# Shaping a nanobody against a HicB antitoxin

A lone tryptophan sits on a helix at the binding site of this target, a HicB family antitoxin from Pseudomonadota. Neighbouring strands and a loop complete the site.

Target sequence: MLSYPAKILKDGDFFLVSFRDFYHEEPVTQGGTYEEALAMAADWLLSVATIAKEKQEELPQPSQAKN

Starting nanobody (VHH): QVQLVESGGGLVQAGGSLRLSCAASGLISIIRRMAWFRRAPGKEREFVAAILLLGDSTYYADSVKGRFTISRDHAKNTVSLQMNSLRPEDTAVYYCAAGISNLVRGIGRGEEYHYWGQGTRVTVSA

Folding the sequences together gives this model.
């Protein structure tokens, strides 16, 4: 299982989730609390992996976690 | 896999109403938002409306605000588009789309949607 480092930043009423390895680190999902954003981050990665398998596409190589 | 099937299209006179439905089946547990897009003859596909499946927040293109309403039936895994006060410029093939993210930013961008229906034709005559 590949593990991708995530960034979670509060923006207004939401915590935005981004991954440096996807979409040039643009936000990809969100949660209403920090804990919800963590869950949505994991949820999003599993869904992306499912779609990649359906399309027979490879996921990007994970970057090393930053600090 | 997720399958989306639209229904409810047809021919209607200007000022009339239609209700479109989109039924989702398969691995629907990964879906976080659903939307309607449309493509008029000779034009690019454009965003119409979207709904977030967590909390049922709704979003509309300016051209349809006040006339169209997106809604969902939690029990049937369906999303509907009630289209009122139809105009000839609403003539298009309407597509149901589903995405895996609940992110509001970019909700009108087609590339943010991973599953698409085959479309249902709506024709609004003058």
């Amino acid at each position: 299982m590949l593990s991708y480092p995530a960034k979670i930043l509060k923006d207004g009423d939401f915590f935005l989730v981004s991954f440096r390895d996807f979409y040039h680190e643009e936000p990809v999902t969100q949660g209403g609390t920090y804990e919800e954003a963590l869950a949505m981050a994991a949820d999003w990665l599993l869904s992306v992996a499912t779609i990649a398998k359906e399309k027979q596409e490879e996921l990007p190589q994970p970057s090393q976690a930053k600090n | 896999q997720v399958q989306l099937v639209e229904s409810g299209g047809g021919l209607v006179q200007a000022g009339g109403s239609l209700r479109l439905s989109c039924a989702a089946s398969g691995l629907i547990s990964i879906i976080r938002r659903m939307a309607w897009f449309r493509r008029a003859p000779g034009k690019e596909r454009e965003f119409v409306a979207a709904i977030l499946l967590l909390g049922d927040s709704t979003y509309y293109a300016d051209s349809v605000k006040g006339r169209f309403t997106i809604s969902r039936d939690h029990a049937k895994n369906t999303v509907s588009l009630q289209m009122n006060s139809l105009r000839p410029e609403d003539t298009a093939v309407y597509y149901c789309a589903a995405g895996i993210s609940n992110l509001v930013r970019g909700i009108g961008r087609g590339e943010e949607y991973h599953y698409w229906g085959q479309g249902t034709r709506v024709t609004v005559s003058a």

All structures and effects on binding described here are computed predictions, not laboratory measurements. Residues are numbered sequentially along each chain, without an antibody numbering scheme. Each round mutates the current lead, initially the starting nanobody, and is compared with it.

## 1. What does E112R do?

E112R is expected to enhance affinity and is carried forward. The glutamate, in the binder's CDR3 loop, has no lasting contact with the target. Arginine lies against target Y23, forms a salt bridge with E26 and hydrogen-bonds to the P27 backbone. Binder R109 also pairs with E26, so positive charge seems to suit this acidic loop better than negative.

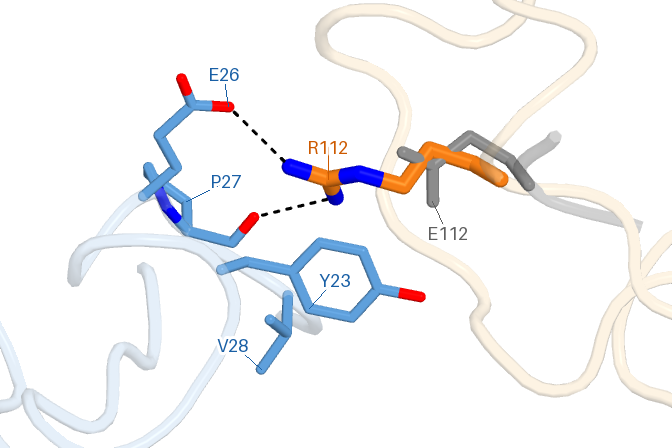
E112R beside target Y23, E26, P27 and V28, with the old side chain gray, the new one orange and target residues blue. Throughout, dashed lines are the polar contacts of just the one model drawn; some don't hold up in repeat predictions, and the text doesn't count them.

## 2. How does V104Y+E111Y fare?

V104Y+E111Y scores below the current lead. In CDR3, Y104 keeps the backbone hydrogen bond to target Q30 and rests against F14 and Q30. Y111 makes fuller contact with target Y23 and hydrogen-bonds to E26. Binder Y115 loses contact with target I51, but the contacts do not clearly explain the drop.

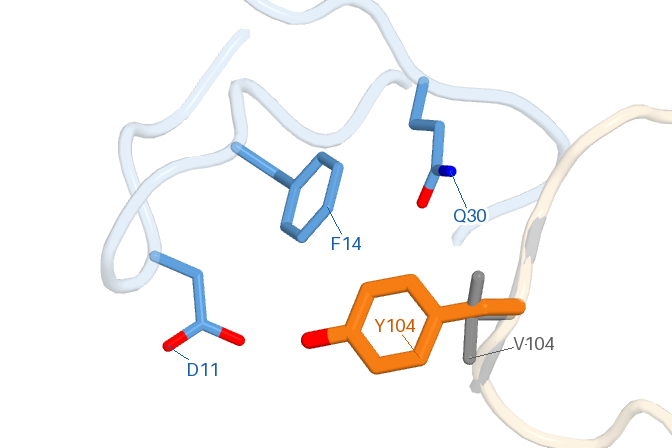
V104Y with target D11, F14 and Q30.

## 3. What follows from R105F?

R105F is expected to reduce affinity. This CDR3 position trades a salt bridge with target D11 for nonpolar contact with P27, and binder V104 loses its backbone hydrogen bond to target Q30. The ring apparently does not repay those losses here.

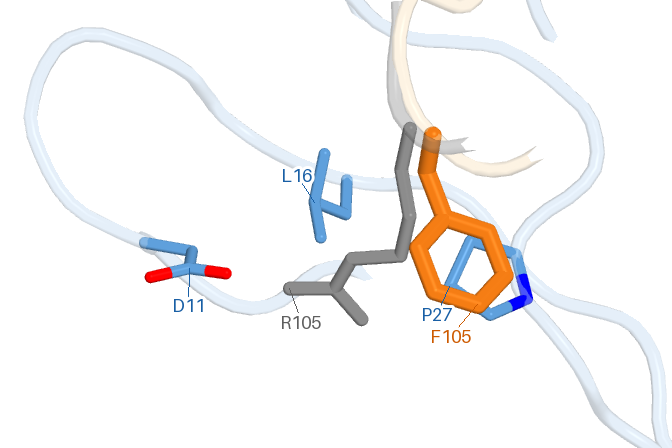
R105F with target D11, L16 and P27.

## 4. How does R32I+V104Y compare?

R32I+V104Y scores far below the current lead. In CDR1, R32 forms a salt bridge with D43 on the target helix, whereas isoleucine only grazes M40. Y104 again meets target F14. The lost charge pair is a plausible cause, though neither mutation is tested alone.

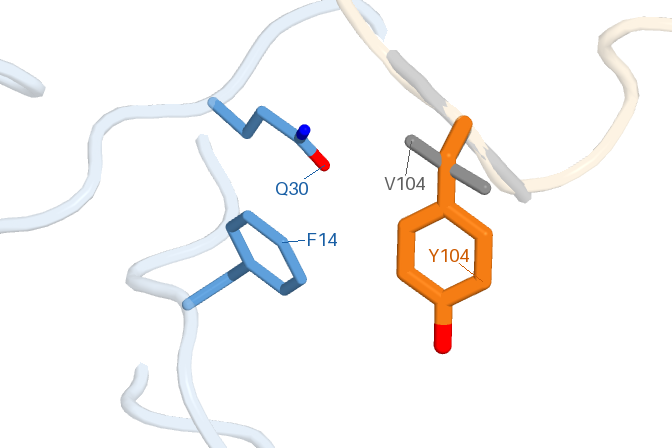
V104Y with target F14 and Q30.

## 5. What happens with L103T?

L103T scores level with the current lead and is not kept. Threonine in CDR3 still lies along target strand residues V28, T29 and Q30, giving up P27 and hydrogen-bonding to Q30. Binder N102 loses its hydrogen bonds to that strand, while S101 and H114 gain bonds to target W44 and Y23, respectively. These changes may cancel out.

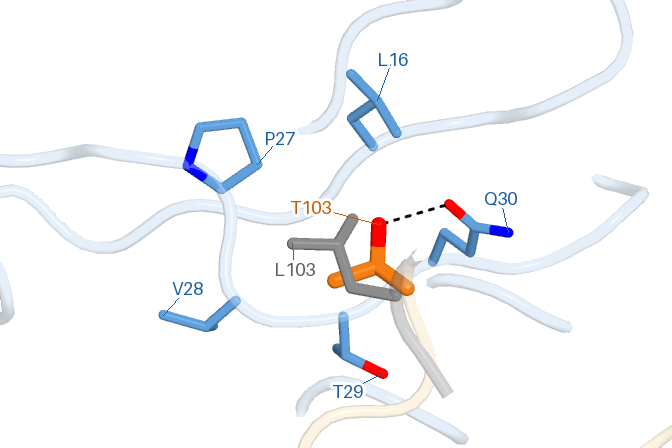
L103T with target L16 and P27 through Q30.

## 6. What is the effect of I100L?

The I100L variant is expected to be a much weaker binder. Isoleucine in CDR3 nestles among target helix residues W44, S47, V48 and I51, while leucine reaches only S47 and I51. The side chains are the same size, so the position of the branch probably decides the fit.

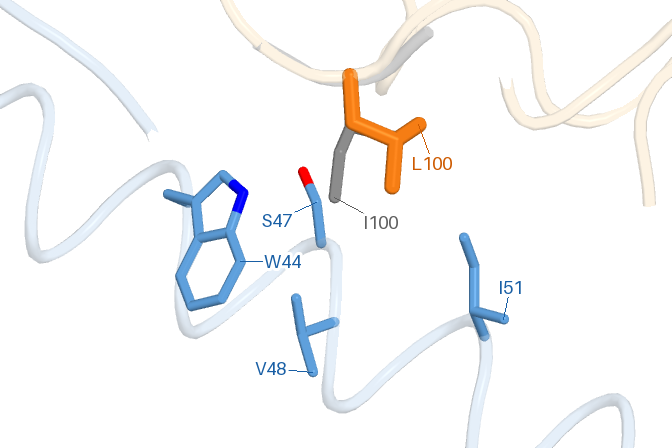
I100L with target W44, S47, V48 and I51.

## 7. Where does R105Y land?

R105Y scores far below the current lead. Like phenylalanine, tyrosine touches target P27 and gives up the salt bridge with D11. The contacts do not explain why its penalty is larger.

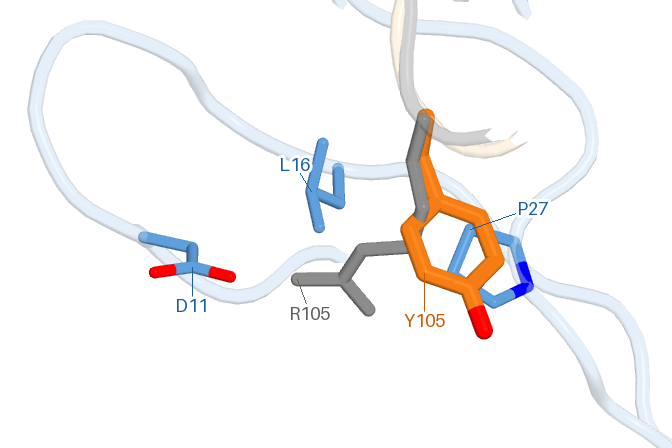
R105Y with target D11, L16 and P27.

## 8. What comes of S101I+N102D?

S101I+N102D is expected to reduce affinity sharply. In CDR3, isoleucine replaces serine's hydrogen bond to the target V28 backbone with nonpolar contacts to Y23 and V28. Aspartate loses asparagine's bonds to target T29 and Q30, making a backbone bond to V28 instead. Binder R105 also loses its salt bridge. Disrupted polar contacts may be responsible, but the mutations' effects cannot be separated.

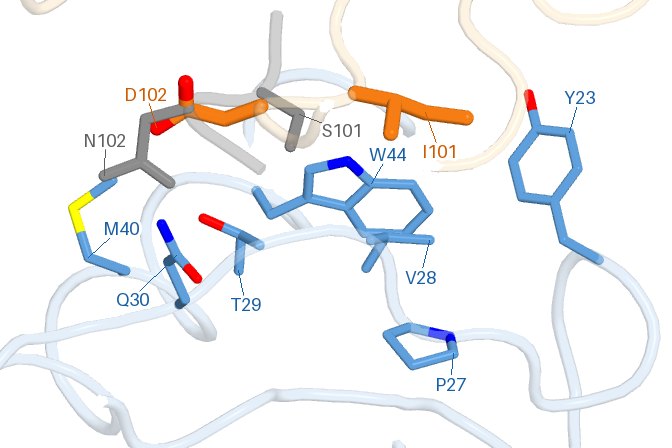
S101I+N102D with target Y23, P27 through Q30, M40 and W44.

## 9. What does L103V do?

L103V scores above the current lead and replaces it. Valine gives up target P27 but stays against V28, T29 and Q30, while binder S101 gains contact with V28 and a hydrogen bond to W44. A compact, branched side chain may seat CDR3 better on the strand. The gain comes even though binder V104 loses its bond to target Q30, and R105 its salt bridge with D11.

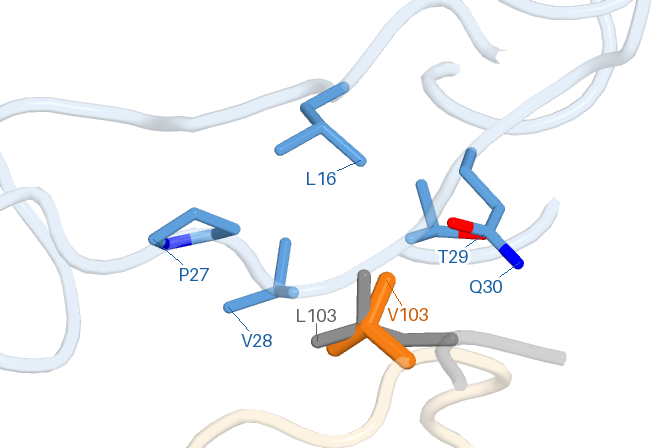
L103V with target L16 and P27 through Q30.

## 10. How does R105F+H114D fare?

R105F+H114D is expected to give a stronger binder, and both mutations are kept. In CDR3, phenylalanine lies against target E26 and P27, as arginine does by now. Aspartate retains histidine's contact with target I51 but loses a backbone hydrogen bond to K55. Unlike in round 3, R105 has no salt bridge to lose, which may make replacing it cheaper. Binder V103 now reaches target P27, but neither mutation alone can be credited with the gain.

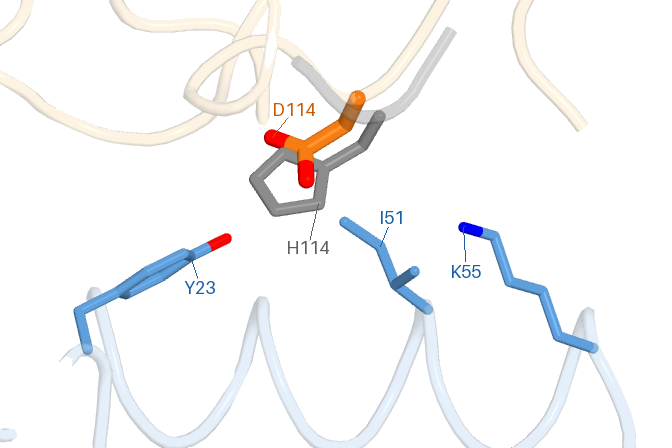
H114D with target Y23, I51 and K55.

## 11. What happens with F105S?

F105S leaves predicted affinity about the same, so F105 stays. Serine still touches target P27 but not E26, and binder N102 and D114 regain backbone hydrogen bonds to target Q30 and K55. The aromatic ring appears dispensable.

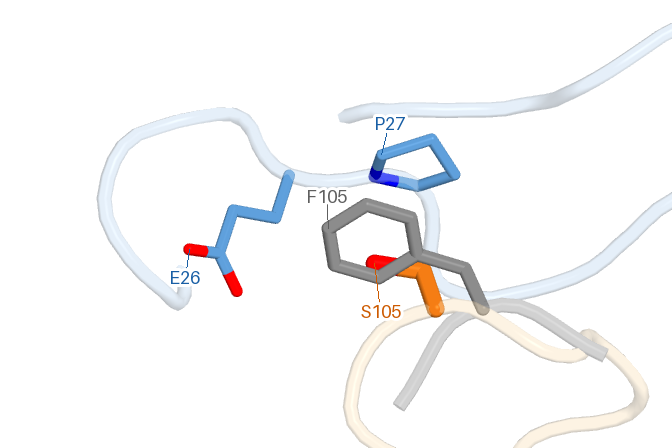
F105S with target E26 and P27.

## 12. How does S101F+R112L compare?

S101F+R112L scores on a par with the current lead and is not adopted. Phenylalanine leans on target Y23 and V28, without serine's hydrogen bonds. Leucine keeps contact with Y23, but the bond to target P27 goes, as do the salt bridges from binder positions 109 and 112 to E26. Added nonpolar contact may offset the polar losses.

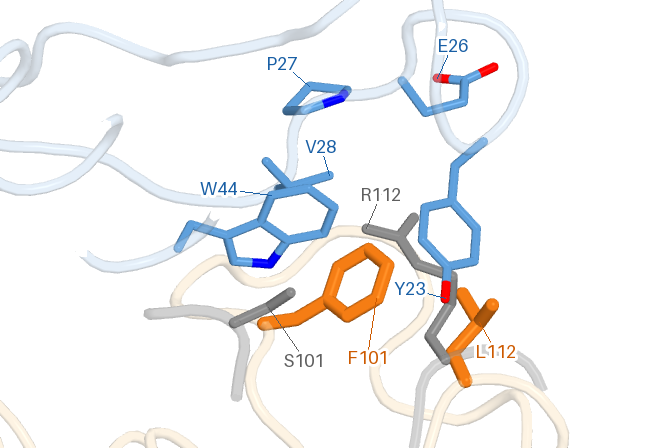
S101F+R112L with target Y23, E26, P27, V28 and W44.

## 13. What follows from V103Q+R109N?

V103Q+R109N is expected to reduce affinity greatly. Glutamine keeps valine's contacts and adds a hydrogen bond to target Q30. Further along CDR3, asparagine loses arginine's salt bridge with target E26 and finds no steady partner. That bridge also disappears in round 12 with no net cost, so the polar residue at 103 may share the blame.

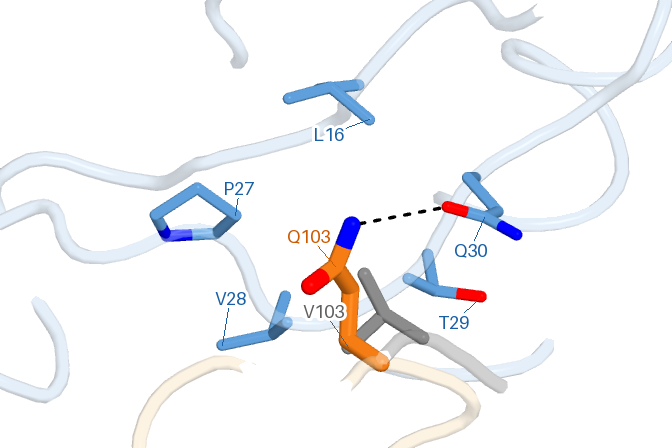
V103Q with target L16 and P27 through Q30.

## 14. Where does N102S+F105L land?

N102S+F105L scores below the current lead. Position 102 exchanges contact with target M40 for a hydrogen bond to T29, and L105 touches E26 but not P27. Binder S101 loses its bond to target W44. Since position 105 tolerates serine, N102S is the likelier cause, though it is not isolated.

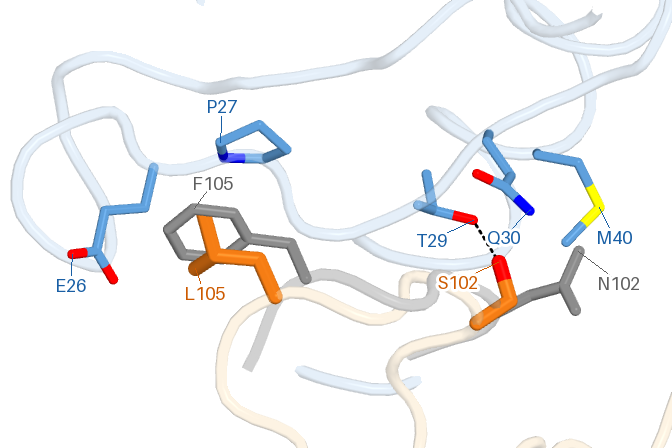
N102S+F105L with target E26, P27, T29, Q30 and M40.

## 15. What is the effect of V103S?

With V103S, the nanobody is expected to be a weaker binder. Serine hydrogen-bonds to target Q30 but no longer reaches P27 or V28, and binder S101 loses its bond to target W44. Nonpolar contact seems worth more here than an added hydrogen bond.

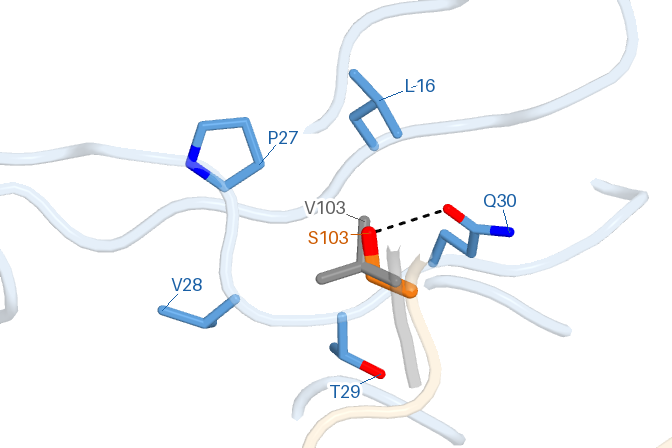
V103S with target L16 and P27 through Q30.

## 16. What comes of F105Q?

F105Q scores about even with the current lead, which stays. Glutamine rests against target E26 and P27 as phenylalanine does, again suggesting a tolerant position in this design.

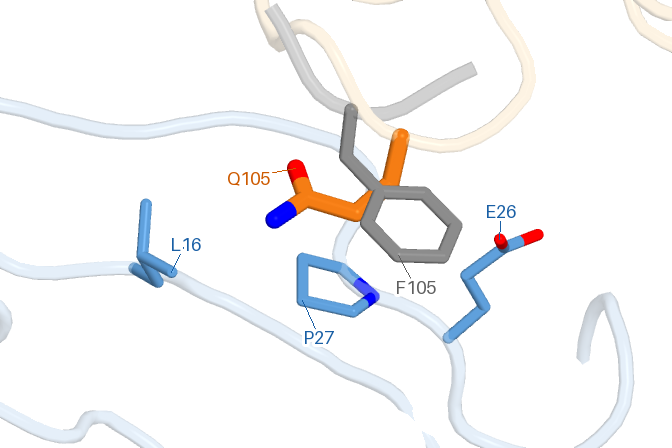
F105Q with target L16, E26 and P27.

## What this target wants from a binder

The best design carries L103V+R105F+E112R+H114D, scores far above the start and has a confidently predicted interface.

Final sequence: QVQLVESGGGLVQAGGSLRLSCAASGLISIIRRMAWFRRAPGKEREFVAAILLLGDSTYYADSVKGRFTISRDHAKNTVSLQMNSLRPEDTAVYYCAAGISNVVFGIGRGERYDYWGQGTRVTVSA

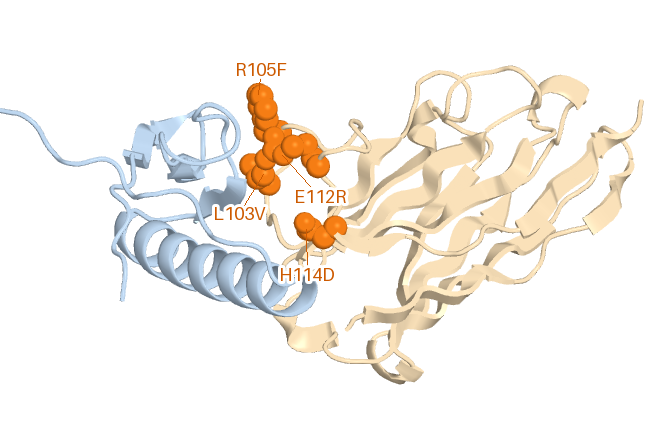
The final complex, with the target pale blue, the binder pale orange and side chains that differ from the start as orange spheres.

On the target helix, the predictions favor isoleucine at binder position 100, fitted against W44, S47, V48 and I51. They probably also favor binder R32 opposite target D43, while binder Q1 and Y115 hydrogen-bond to target E54.

Along the target strand, they favor a compact, nonpolar valine at 103, next to binder S101 and N102. At the target loop bearing Y23 and E26, they prefer arginine to glutamate at 112, supported by binder R109, although leucine at 112 is tolerated alongside S101F. In the final design, position 105 accepts phenylalanine, serine or glutamine.

The predictions argue against leucine at 100, serine at 103, and aromatic residues at 105 while its arginine still pairs with target D11. V104Y, N102D, N102S and V103Q are also suspect, though each appears only in combination. Extra contacts alone do not reliably raise predicted affinity.